The target is the small ribosomal subunit protein bS6 from Chloroflexota; the sequence may be one domain of it.

Target sequence: MSKNRIYELTVLIHPQLEEDARKQLVEQITKMVSVGEGADEQIAVTHWGSRSMAYEIKNSREAYYVYFEGPMDGSKIREVERQFTYNDDILRYLFVRKED

Starting binder, an antibody Fv, numbered sequentially along each chain: VH: QVQLQQSDAELVKPGASVKISCKASGYTSSPGLIHWVKQKPEQGLEWIGYIVIRYGITKYNEKFKGKATLTADKSSSTAYMQLNSLTSEDSAVYFCKMGIYGYWGQGTTLTVSS VL: DIVMTQSQKFMSTSLGNRVSVTCKASQNVKMVLAWFQQKPGQSPKTLIYSTNYRASGVPDRFTGSGSGTDFTLTINNVQSEDLAEYFCQQFYSDVETFGGGTKLEIK

Co-folded model of the target and the binder:
């Protein structure tokens, strides 16, 4: 009965990343989490903009917040998280499964 | 399960203000992004804006800036919408909803009697 | 703002038929579109999200299709409980607009 395919993803991006590079990173993220070729177009992306953080991460007390919601491939999440950890432009991330 | 419980119907006079609540339960680590929607009879649905309960981030439909003010109480997981300077045009059913998959509140009927 | 147009305000059909409800966006919204059902006197309920994903508990006789600017909700084998109004909504832009609605009557 539960659907395990809809997710939320919040990503905090380093504010020094320029707008064009940020757009490319956001597009890359949607493709990485999508369920198949072209499925990135089914993911809603909301830019919350720059906000202060409670503590410093990678020499920044601010982050650019981007929110993703939609169908994602749960089997890819661990690999995606690993790639985020190695990306210096990503300060934090959080996946939440929405269909319980 | 996520559930959205809205406050009771309101009957108010023109010029007054009203504050409608939407309490989210059954959530876990979600940001608590709550959308507000207006429905007048025979006019369909209008998106008012959203608030992210965890962060207090708001976005408004320009049509409703100045009319609606969205706030939240993170500790009670409750979103609020205040409607100001009420007129008969504000009489409607107001819904809150969460997410693209749409957990909808039961709606709050506002009647502004002239 | 992105305008969502449902050109069919009213539709009438018989039990067992197939109906198609259409929704047109004024600009490309990719596939970030949902369909809602609102039965008389009730809150809206999500049928389809992201163009063609059925929400939990929605019968498989409801299907969604389209992309970009043209979207369709198809109801196969229409049942009496499908008497409702159907709305589309885009989630592509920060201002998330709704279609005007299509009321379905069942004879």
């Amino acid at each position: 009965m539960s659907k395990n395919r809809i997710y939320e993803l919040t990503v905090l991006i380093h504010p020094q990343l320029e707008e064009d590079a940020r757009k490319q990173l956001v597009e890359q993220i949607t493709k990485m989490v999508s369920v198949g070729e072209g499925a990135d177009e089914q993911i809603a992306v909301t830019h919350w903009g720059s906000r202060s953080m409670a503590y410093e991460i990678k020499n920044s007390r601010e982050a650019y917040y981007v929110y993703f919601e939609g169908p994602m491939d749960g089997s890819k999440i661990r690999e995606v998280e690993r790639q985020f950890t190695y990306n210096d432009d990503i300060l934090r991330y959080l996946f939440v499964r929405k269909e319980d | 399960q996520v559930q959205l419980q809205q406050s009771d119907a309101e009957l108010v006079k023109p010029g007054a203000s009203v504050k409608i609540s939407c309490k989210a339960s059954g959530y876990t680590s979600s940001p608590g992004l709550i959308h507000w929607v207006k429905q007048k009879p025979e006019q369909g649905l209008e998106w008012i804006g959203y608030i992210v309960i965890r962060y207090g981030i708001t976005k408004y439909n320009e049509k409703f800036k100045g009319k609606a003010t969205l706030t939240a109480d993170k500790s009670s997981s409750t979103a609020y919408m205040q409607l100001n300077s009420l007129t008969s045009e504000d009489s409607a059913v107001y819904f809150c909803k969460m997410g693209i998959y749409g957990y909808w509140g039961q709606g709050t009927t506002l009647t502004v009697s002239s | 703002d992105i305008v969502m147009t449902q050109s069919q305000k009213f539709m009438s059909t018989s039990l067992g038929n197939r109906v198609s409800v259409t929704c047109k966006a004024s600009q490309n919204v990719k596939m970030v579109l949902a369909w809602f059902q609102q039965k008389p006197g009730q809150s809206p309920k999500t049928l389809i999200y992201s163009t063609n994903y059925r929400a939990s508990g929605v019968p498989d006789r409801f299907t969604g299709s389209g992309s970009g600017t043209d979207f369709t909700l198809t109801i196969n084998n229409v049942q009496s409980e499908d008497l409702a109004e159907y709305f589309c909504q885009q989630f592509y832009s920060d201002v998330e607009t709704f279609g005007g609605g299509t009321k379905l009557e069942i004879k």

Every structure and every effect described here is what a prediction model expects, not a measurement, and real binding may differ.

## Trial 1: VH I57→E with VL Y49→M

Two replacements were made in the starting design. VH I57, in CDR-H2, lay against the target's W48 and R51. VL Y49, a framework residue beside CDR-L2, rested on the target's I6.

Binding to the target under this pair was predicted to be severely impaired, and the starting design remained the running best. The model did not settle on a confident placement, so no new contacts can be read. Glutamate might have paired with R51, but a charged side chain is probably a poor match for the broad, greasy face of W48. VL Y49 changed too, so the blame cannot be divided.

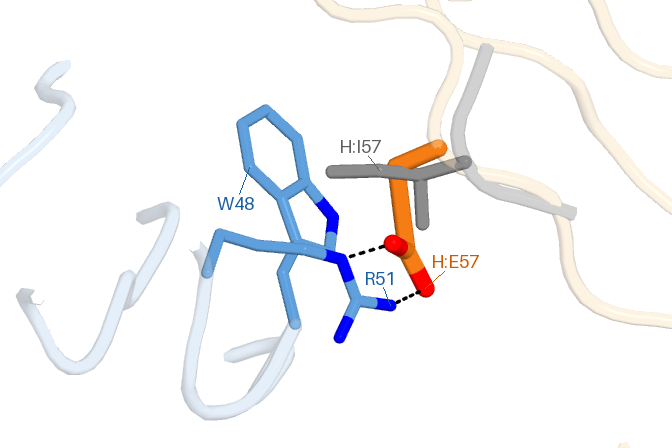
Close-up of VH I57→E near the target's W48 and R51, with the old side chain gray, the new one orange and the target's residues blue. The close-ups each come from a single predicted structure, whose polar contacts are dashed; some don't hold up in repeat predictions, and the text doesn't count them.

## Trial 2: VH L33→Y

This trial made one replacement in CDR-H1. VH L33 packed against two aromatic residues of the target, W48 and Y67.

Binding after L33→Y was predicted to be far weaker, and the running best did not change. Again the model gave no placement it could trust. Tyrosine is bulkier than leucine and carries a polar hydroxyl, so it may simply not have fitted the space leucine filled. With no other edit present, the predicted loss belongs to this one.

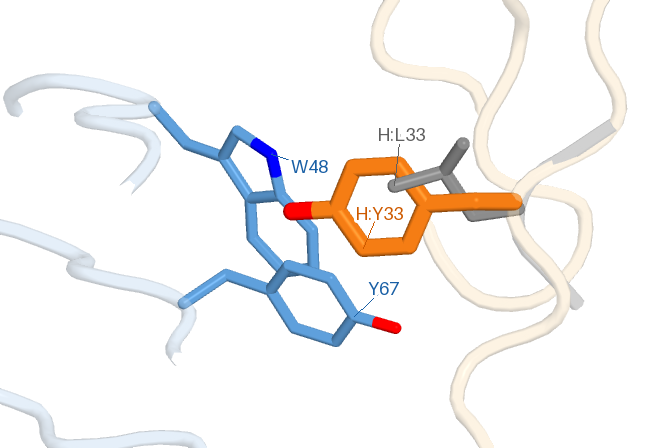
Close-up of VH L33→Y, laid onto the earlier design's pose, with the target's W48 and Y67.

## Trial 3: VH S30→W with VL V32→Y

VH S30, in CDR-H1, formed a hydrogen bond with the target's E8. VL V32, in CDR-L1, sat against the target's A44. Both were replaced by large aromatics.

The double variant was predicted to associate less readily than the running best, by a plain margin, and was set aside. Yet both new side chains found partners. VH W30 lay on the target's T10 and L94, while VL Y32 touched E41, Q42 and A44 and made a hydrogen bond to the backbone of E41. The costs fell partly on neighbors: VH L33 lost its contact with W48, and VL M31 lost both its backbone pairing with E41 and its packing there. Bulky newcomers probably displaced contacts that mattered more, though the trial cannot say which replacement did so.

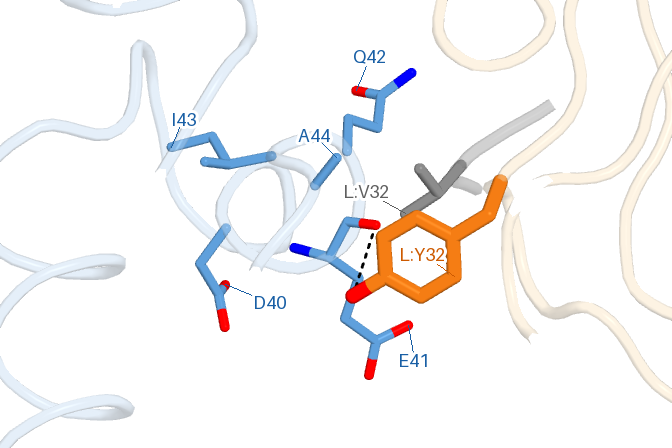
Close-up of VL V32→Y with the target's D40, E41, Q42, I43 and A44.

## Trial 4: VH I100→H

VH I100, in CDR-H3, packed on the target's E69 and hydrogen-bonded to it through its own backbone. Histidine took its place.

The I100→H form of the binder was predicted to grip the target more tightly, a plain gain, and became the running best. VH H100 kept the backbone hydrogen bond, added one from its side chain to E69, and packed on both Y67 and E69. VH L33 lost its contact with W48 in this model. The likely reason for the gain is that histidine is polar and can carry positive charge, which suits an acidic neighbor better than isoleucine does.

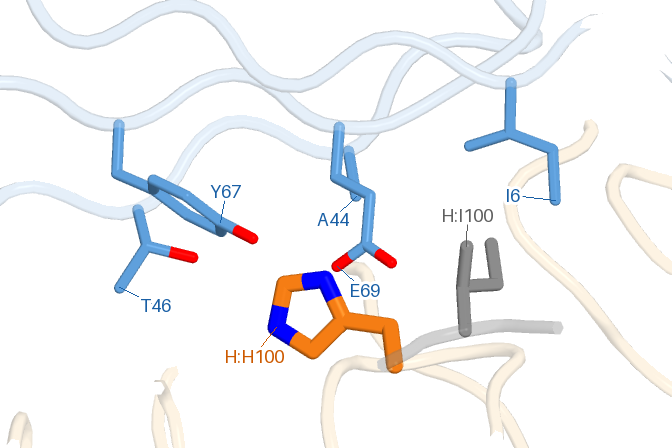
Close-up of VH I100→H with the target's I6, A44, T46, Y67 and E69.

## Trial 5: VH R54→Y

VH R54, in CDR-H2, made only glancing contact with the target's L94. It was replaced by tyrosine.

Against the target, this was predicted to be no real change from the running best, and the replacement was not carried forward. VH Y54 had no lasting contact with the target. Position 54 seems to sit at the margin of the interface, where swapping a charged side chain for an aromatic one costs little and earns little.

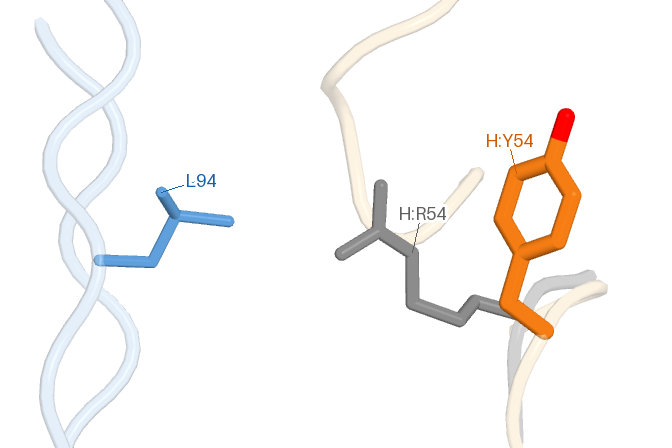
Close-up of VH R54→Y with the target's L94.

## Trial 6: VH Y101→M with VH Y103→D

Both replacements fell in CDR-H3. VH Y101 packed on the target's I6 and E69, and the side chain of VH Y103 hydrogen-bonded to the backbone of E99.

Together, Y101→M and Y103→D were predicted to have about no effect on binding, and neither was kept. VH M101 still lay on I6 and gained a backbone hydrogen bond to E69, while VH D103 held no lasting contact. VH P31 also came to rest on Y67. The gains and losses may have balanced, so the two tyrosines look replaceable as a pair; neither was tested alone here.

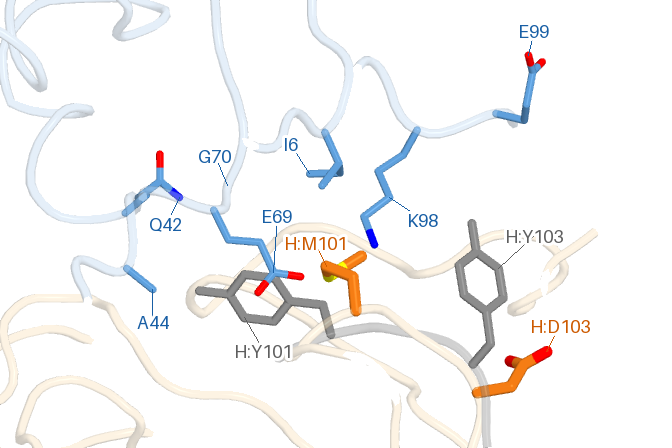
Close-up of VH Y101→M and VH Y103→D with the target's I6, Q42, A44, E69, G70, K98 and E99.

## Trial 7: VH Y101→N with VL M31→R

VH Y101 again started out packed on the target's I6 and E69. VL M31, in CDR-L1, paired backbone to backbone with E41 and packed on Q42.

Binding to the target under these two replacements was predicted to be plainly improved, and both were carried into the new running best. VH N101 only grazed I6, E69 and K98. VL R31 kept the backbone pairing and packed on E41 as well as Q42. Elsewhere, VH L33 regained W48, VH Y55 reached T10, and VH Y50 exchanged its packing on T46 and W48 for a hydrogen bond to W48, while VH P31 let go of W48. Arginine's positive charge beside the acidic E41 is a plausible contributor, but the credit is shared between the two edits.

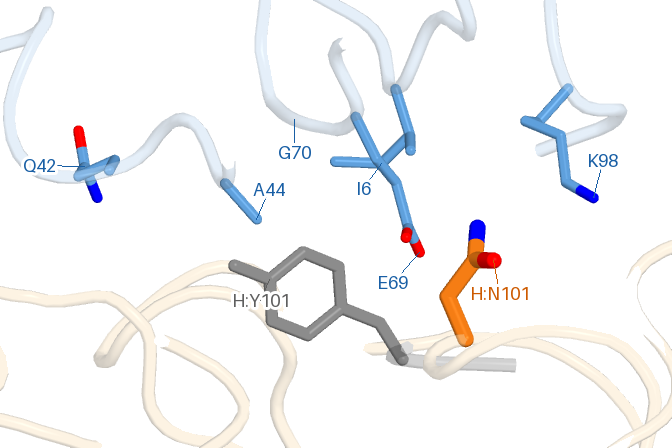
Close-up of VH Y101→N with the target's I6, Q42, A44, E69, G70 and K98.

## Trial 8: VH P31→G with VL Y49→R

VH P31 lightly touched the target's E8, T10 and Y67. VL Y49 was by now well engaged: it packed on I6, E69 and G70, and its side chain hydrogen-bonded to E69 and to the backbone of G70.

Binding after this pair of replacements was predicted to be far weaker, so the running best stood. VH G31 had no lasting contact, and VL R49 kept only I6. VH N101 gained a backbone hydrogen bond to E69, but VH S30 lost E8, VH L33 lost W48 and VH Y55 lost T10. Arginine could in principle have paired with E69, yet no such contact was modelled. Losing the tyrosine's several contacts probably hurt, though P31→G may have contributed.

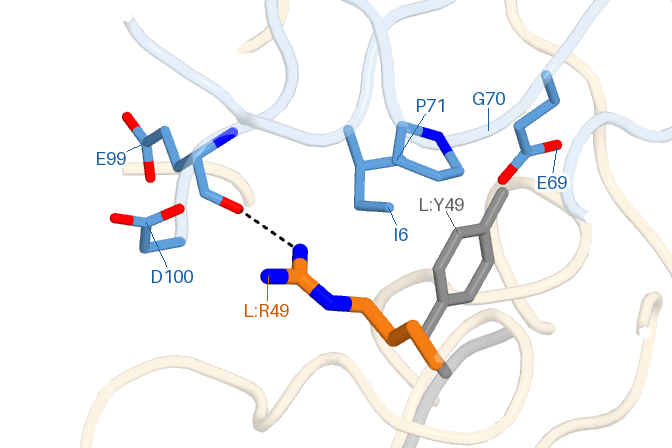
Close-up of VL Y49→R with the target's I6, E69, G70, P71, E99 and D100.

## Trial 9: VH I57→V with VL F91→L

VH I57 lay against the target's W48 and R51, as before. VL F91, in CDR-L3, packed on A44. Both replacements kept a hydrophobic side chain but made it smaller or removed its ring.

This variant was predicted to associate much less readily than the running best, which was retained. No confident placement emerged, so the new contacts are unknown. Because valine is also greasy, polarity cannot be the whole story at position 57; lost bulk there, or the lost ring at VL 91, may explain the result, but the trial does not separate them.

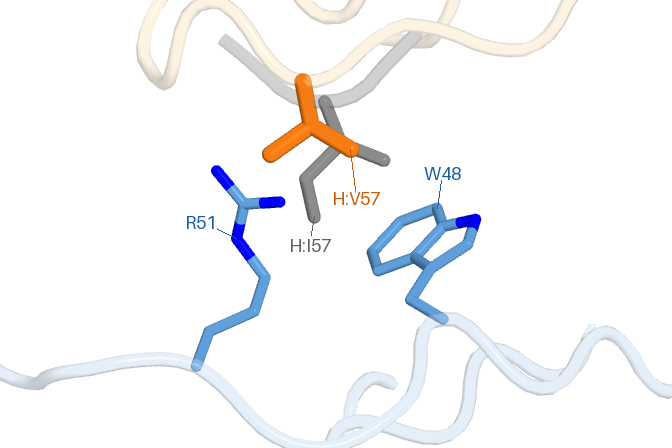
Close-up of VH I57→V, laid onto the earlier design's pose, with the target's W48 and R51.

## Trial 10: VL Y53→Q

VL Y53, in CDR-L2, packed on the target's I6 and P71. Glutamine replaced it.

The Y53→Q form was predicted to grip the target about as tightly as the running best, and the tyrosine was retained. VL Q53 stayed on P71 but gave up I6, and VL V32 lost its contact with Q42. The tyrosine's ring therefore seems to contribute little here that a smaller polar side chain cannot match.

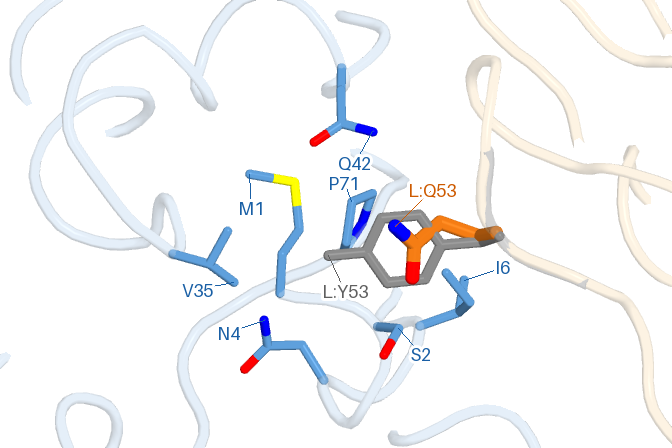
Close-up of VL Y53→Q with the target's M1, S2, N4, I6, V35, Q42 and P71.

## Trial 11: VH Y55→N

VH Y55, in CDR-H2, packed on the target's T10, W48 and Y65, and its backbone hydrogen-bonded to R51. This trial replaced it alone.

Against the target, Y55→N was predicted to be a large regression from the running best, and it was dropped. The model reached no dependable placement. Asparagine is small and polar, so it probably could not cover the surface that the aromatic ring had shared with W48 and Y65.

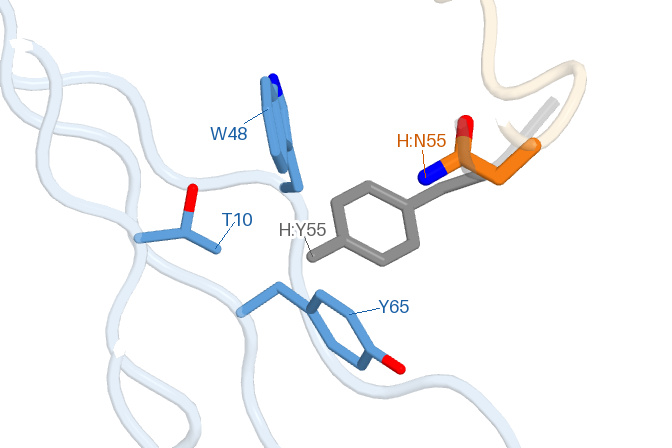
Close-up of VH Y55→N, laid onto the earlier design's pose, with the target's T10, W48 and Y65.

## Trial 12: VH H100→N with VL K30→Y

VH H100 hydrogen-bonded to the target's E69 and packed on it. VL K30, in CDR-L1, packed on E41.

The two replacements together were predicted to weaken binding greatly, and the running best was unchanged. The contacts do not account for so large a drop. VH N100 held E69 through both side chain and backbone, VL Y30 still lay on E41, and VH Y103 gained a hydrogen bond to the backbone of E99. Only VH Y55 on T10 and VL Y53 on I6 were lost. One possible reason is charge: lysine is positive and histidine can be, and both sat beside acids, whereas their replacements are neutral.

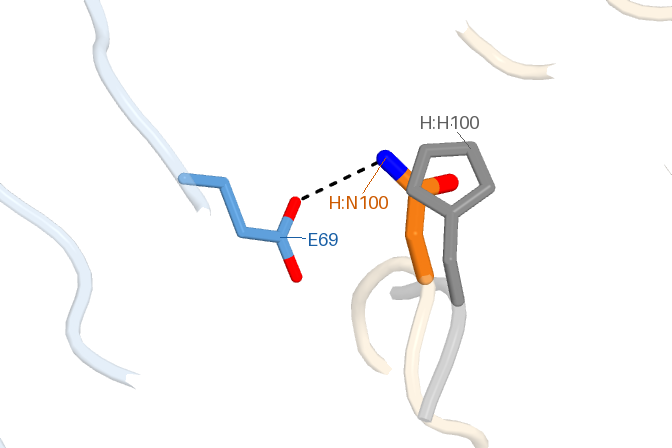
Close-up of VH H100→N with the target's E69.

## Trial 13: VH Y55→I with VL N52→P

VH Y55 was in contact with T10, W48 and Y65, with its backbone bonded to R51. VL N52, in CDR-L2, hydrogen-bonded to the target's Q42 through its side chain.

Binding to the target under this pair was predicted to be plainly impaired, and neither edit was adopted. VH I55 kept W48 and the backbone bond to R51 but lost T10 and Y65. VL P52 only brushed Q42. VH H100 also stopped packing on E69. New contacts from VH S29 to V96, VL Y49 to P71 and the backbone of VL T51 to Q42 did not make up the difference. Isoleucine is greasy but lacks an aromatic ring, and proline lacks asparagine's polar group, so either edit could have contributed.

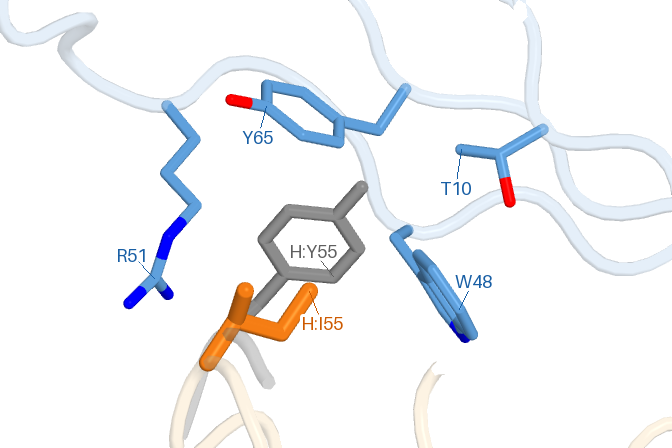
Close-up of VH Y55→I with the target's T10, W48, R51 and Y65.

## Trial 14: VH S30→Y with VL R31→Y

VH S30 hydrogen-bonded to the target's E8. VL R31 paired with E41 through its backbone and packed on E41 and Q42.

Binding after these replacements was predicted to be plainly weaker, and the running best held. VH Y30 made only light contact with E8, L94 and V96. VL Y31 kept all of its predecessor's listed contacts, and VL K30 gained a salt bridge with E41. Against that, VH Y55 lost T10, and VL V32 and S50 lost their packing on Q42. The missing serine hydrogen bond and the missing arginine charge are both reasonable suspects.

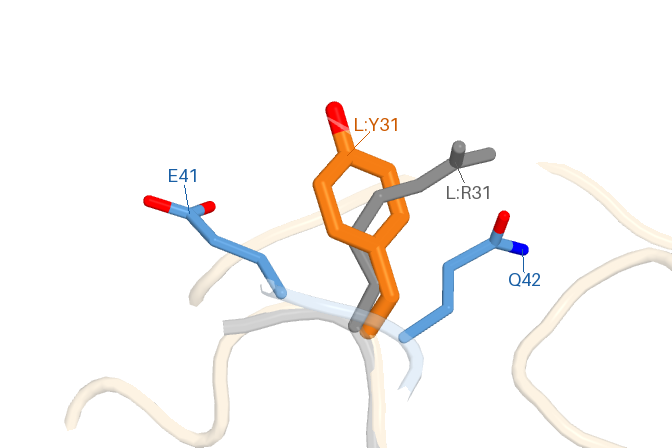
Close-up of VL R31→Y with the target's E41 and Q42.

## Trial 15: VH L33→K with VL Y49→N

VH L33 packed on the target's W48 and Y67. VL Y49 packed on I6, E69 and G70, with side-chain hydrogen bonds to E69 and to the backbone of G70.

This double variant was predicted to associate far less readily than the running best and was rejected. No reliable placement came out of the model. Lysine's charge is probably unwelcome between two aromatic residues, and asparagine is too small to replace tyrosine's reach, but the two effects cannot be told apart.

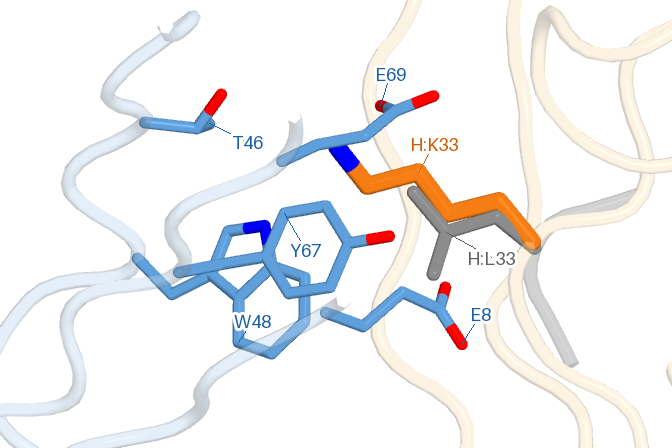
Close-up of VH L33→K, laid onto the earlier design's pose, with the target's E8, T46, W48, Y67 and E69.

## The final design

The overall best was the variant that emerged from trial 7. It carried VH I100→H, VH Y101→N and VL M31→R, and it was predicted to bind far more strongly than the starting design, with a confidently modelled interface.

Final binder: VH: QVQLQQSDAELVKPGASVKISCKASGYTSSPGLIHWVKQKPEQGLEWIGYIVIRYGITKYNEKFKGKATLTADKSSSTAYMQLNSLTSEDSAVYFCKMGHNGYWGQGTTLTVSS VL: DIVMTQSQKFMSTSLGNRVSVTCKASQNVKRVLAWFQQKPGQSPKTLIYSTNYRASGVPDRFTGSGSGTDFTLTINNVQSEDLAEYFCQQFYSDVETFGGGTKLEIK

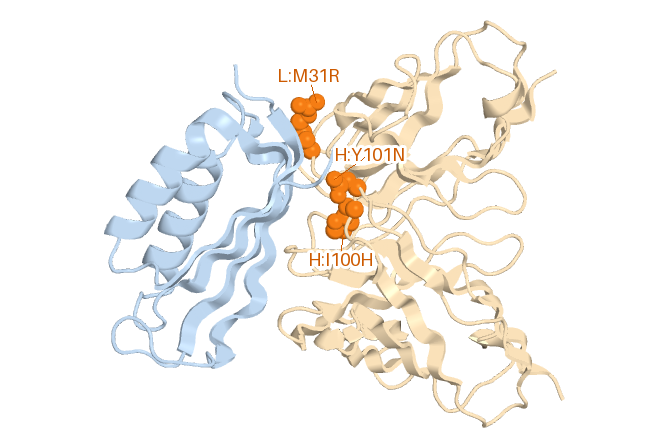
The whole final complex, with the target pale blue, the binder pale orange, and the side chains that differ from the start shown as orange spheres.

## What this target wants from a binder

The predictions favor a greasy, well-fitted VH surface over the target's W48, Y65 and Y67. Leucine at VH 33 and tyrosine at VH 55 have the clearest support, since replacing either one alone brought a large predicted loss. Isoleucine at VH 57 also looks worth keeping, although both of its replacements were tested alongside another edit.

The target's acids call for polar or positively charged partners. Histidine at VH 100 suits E69, and its gain was isolated. Near E41, arginine at VL 31 and lysine at VL 30 look favorable, but neither was tested alone. A small serine at VH 30, bonded to E8, appears better than a large aromatic, with the same caution.

Tyrosine at VL 49 links I6, E69 and G70. Methionine, arginine and asparagine there all coincided with large predicted losses, always with a second edit present. Asparagine at VL 52, facing Q42, and phenylalanine at VL 91, on A44, are sensible to keep on thinner evidence.

There is more freedom at VH 54 and VL 53, where single replacements changed little, and probably at VH 101 and 103. What the predictions advise against is putting charge or extra bulk against W48 and Y67, shrinking the side chain at VH 55, or judging a replacement by its new contacts alone: several variants gained contacts and were still predicted to bind less well.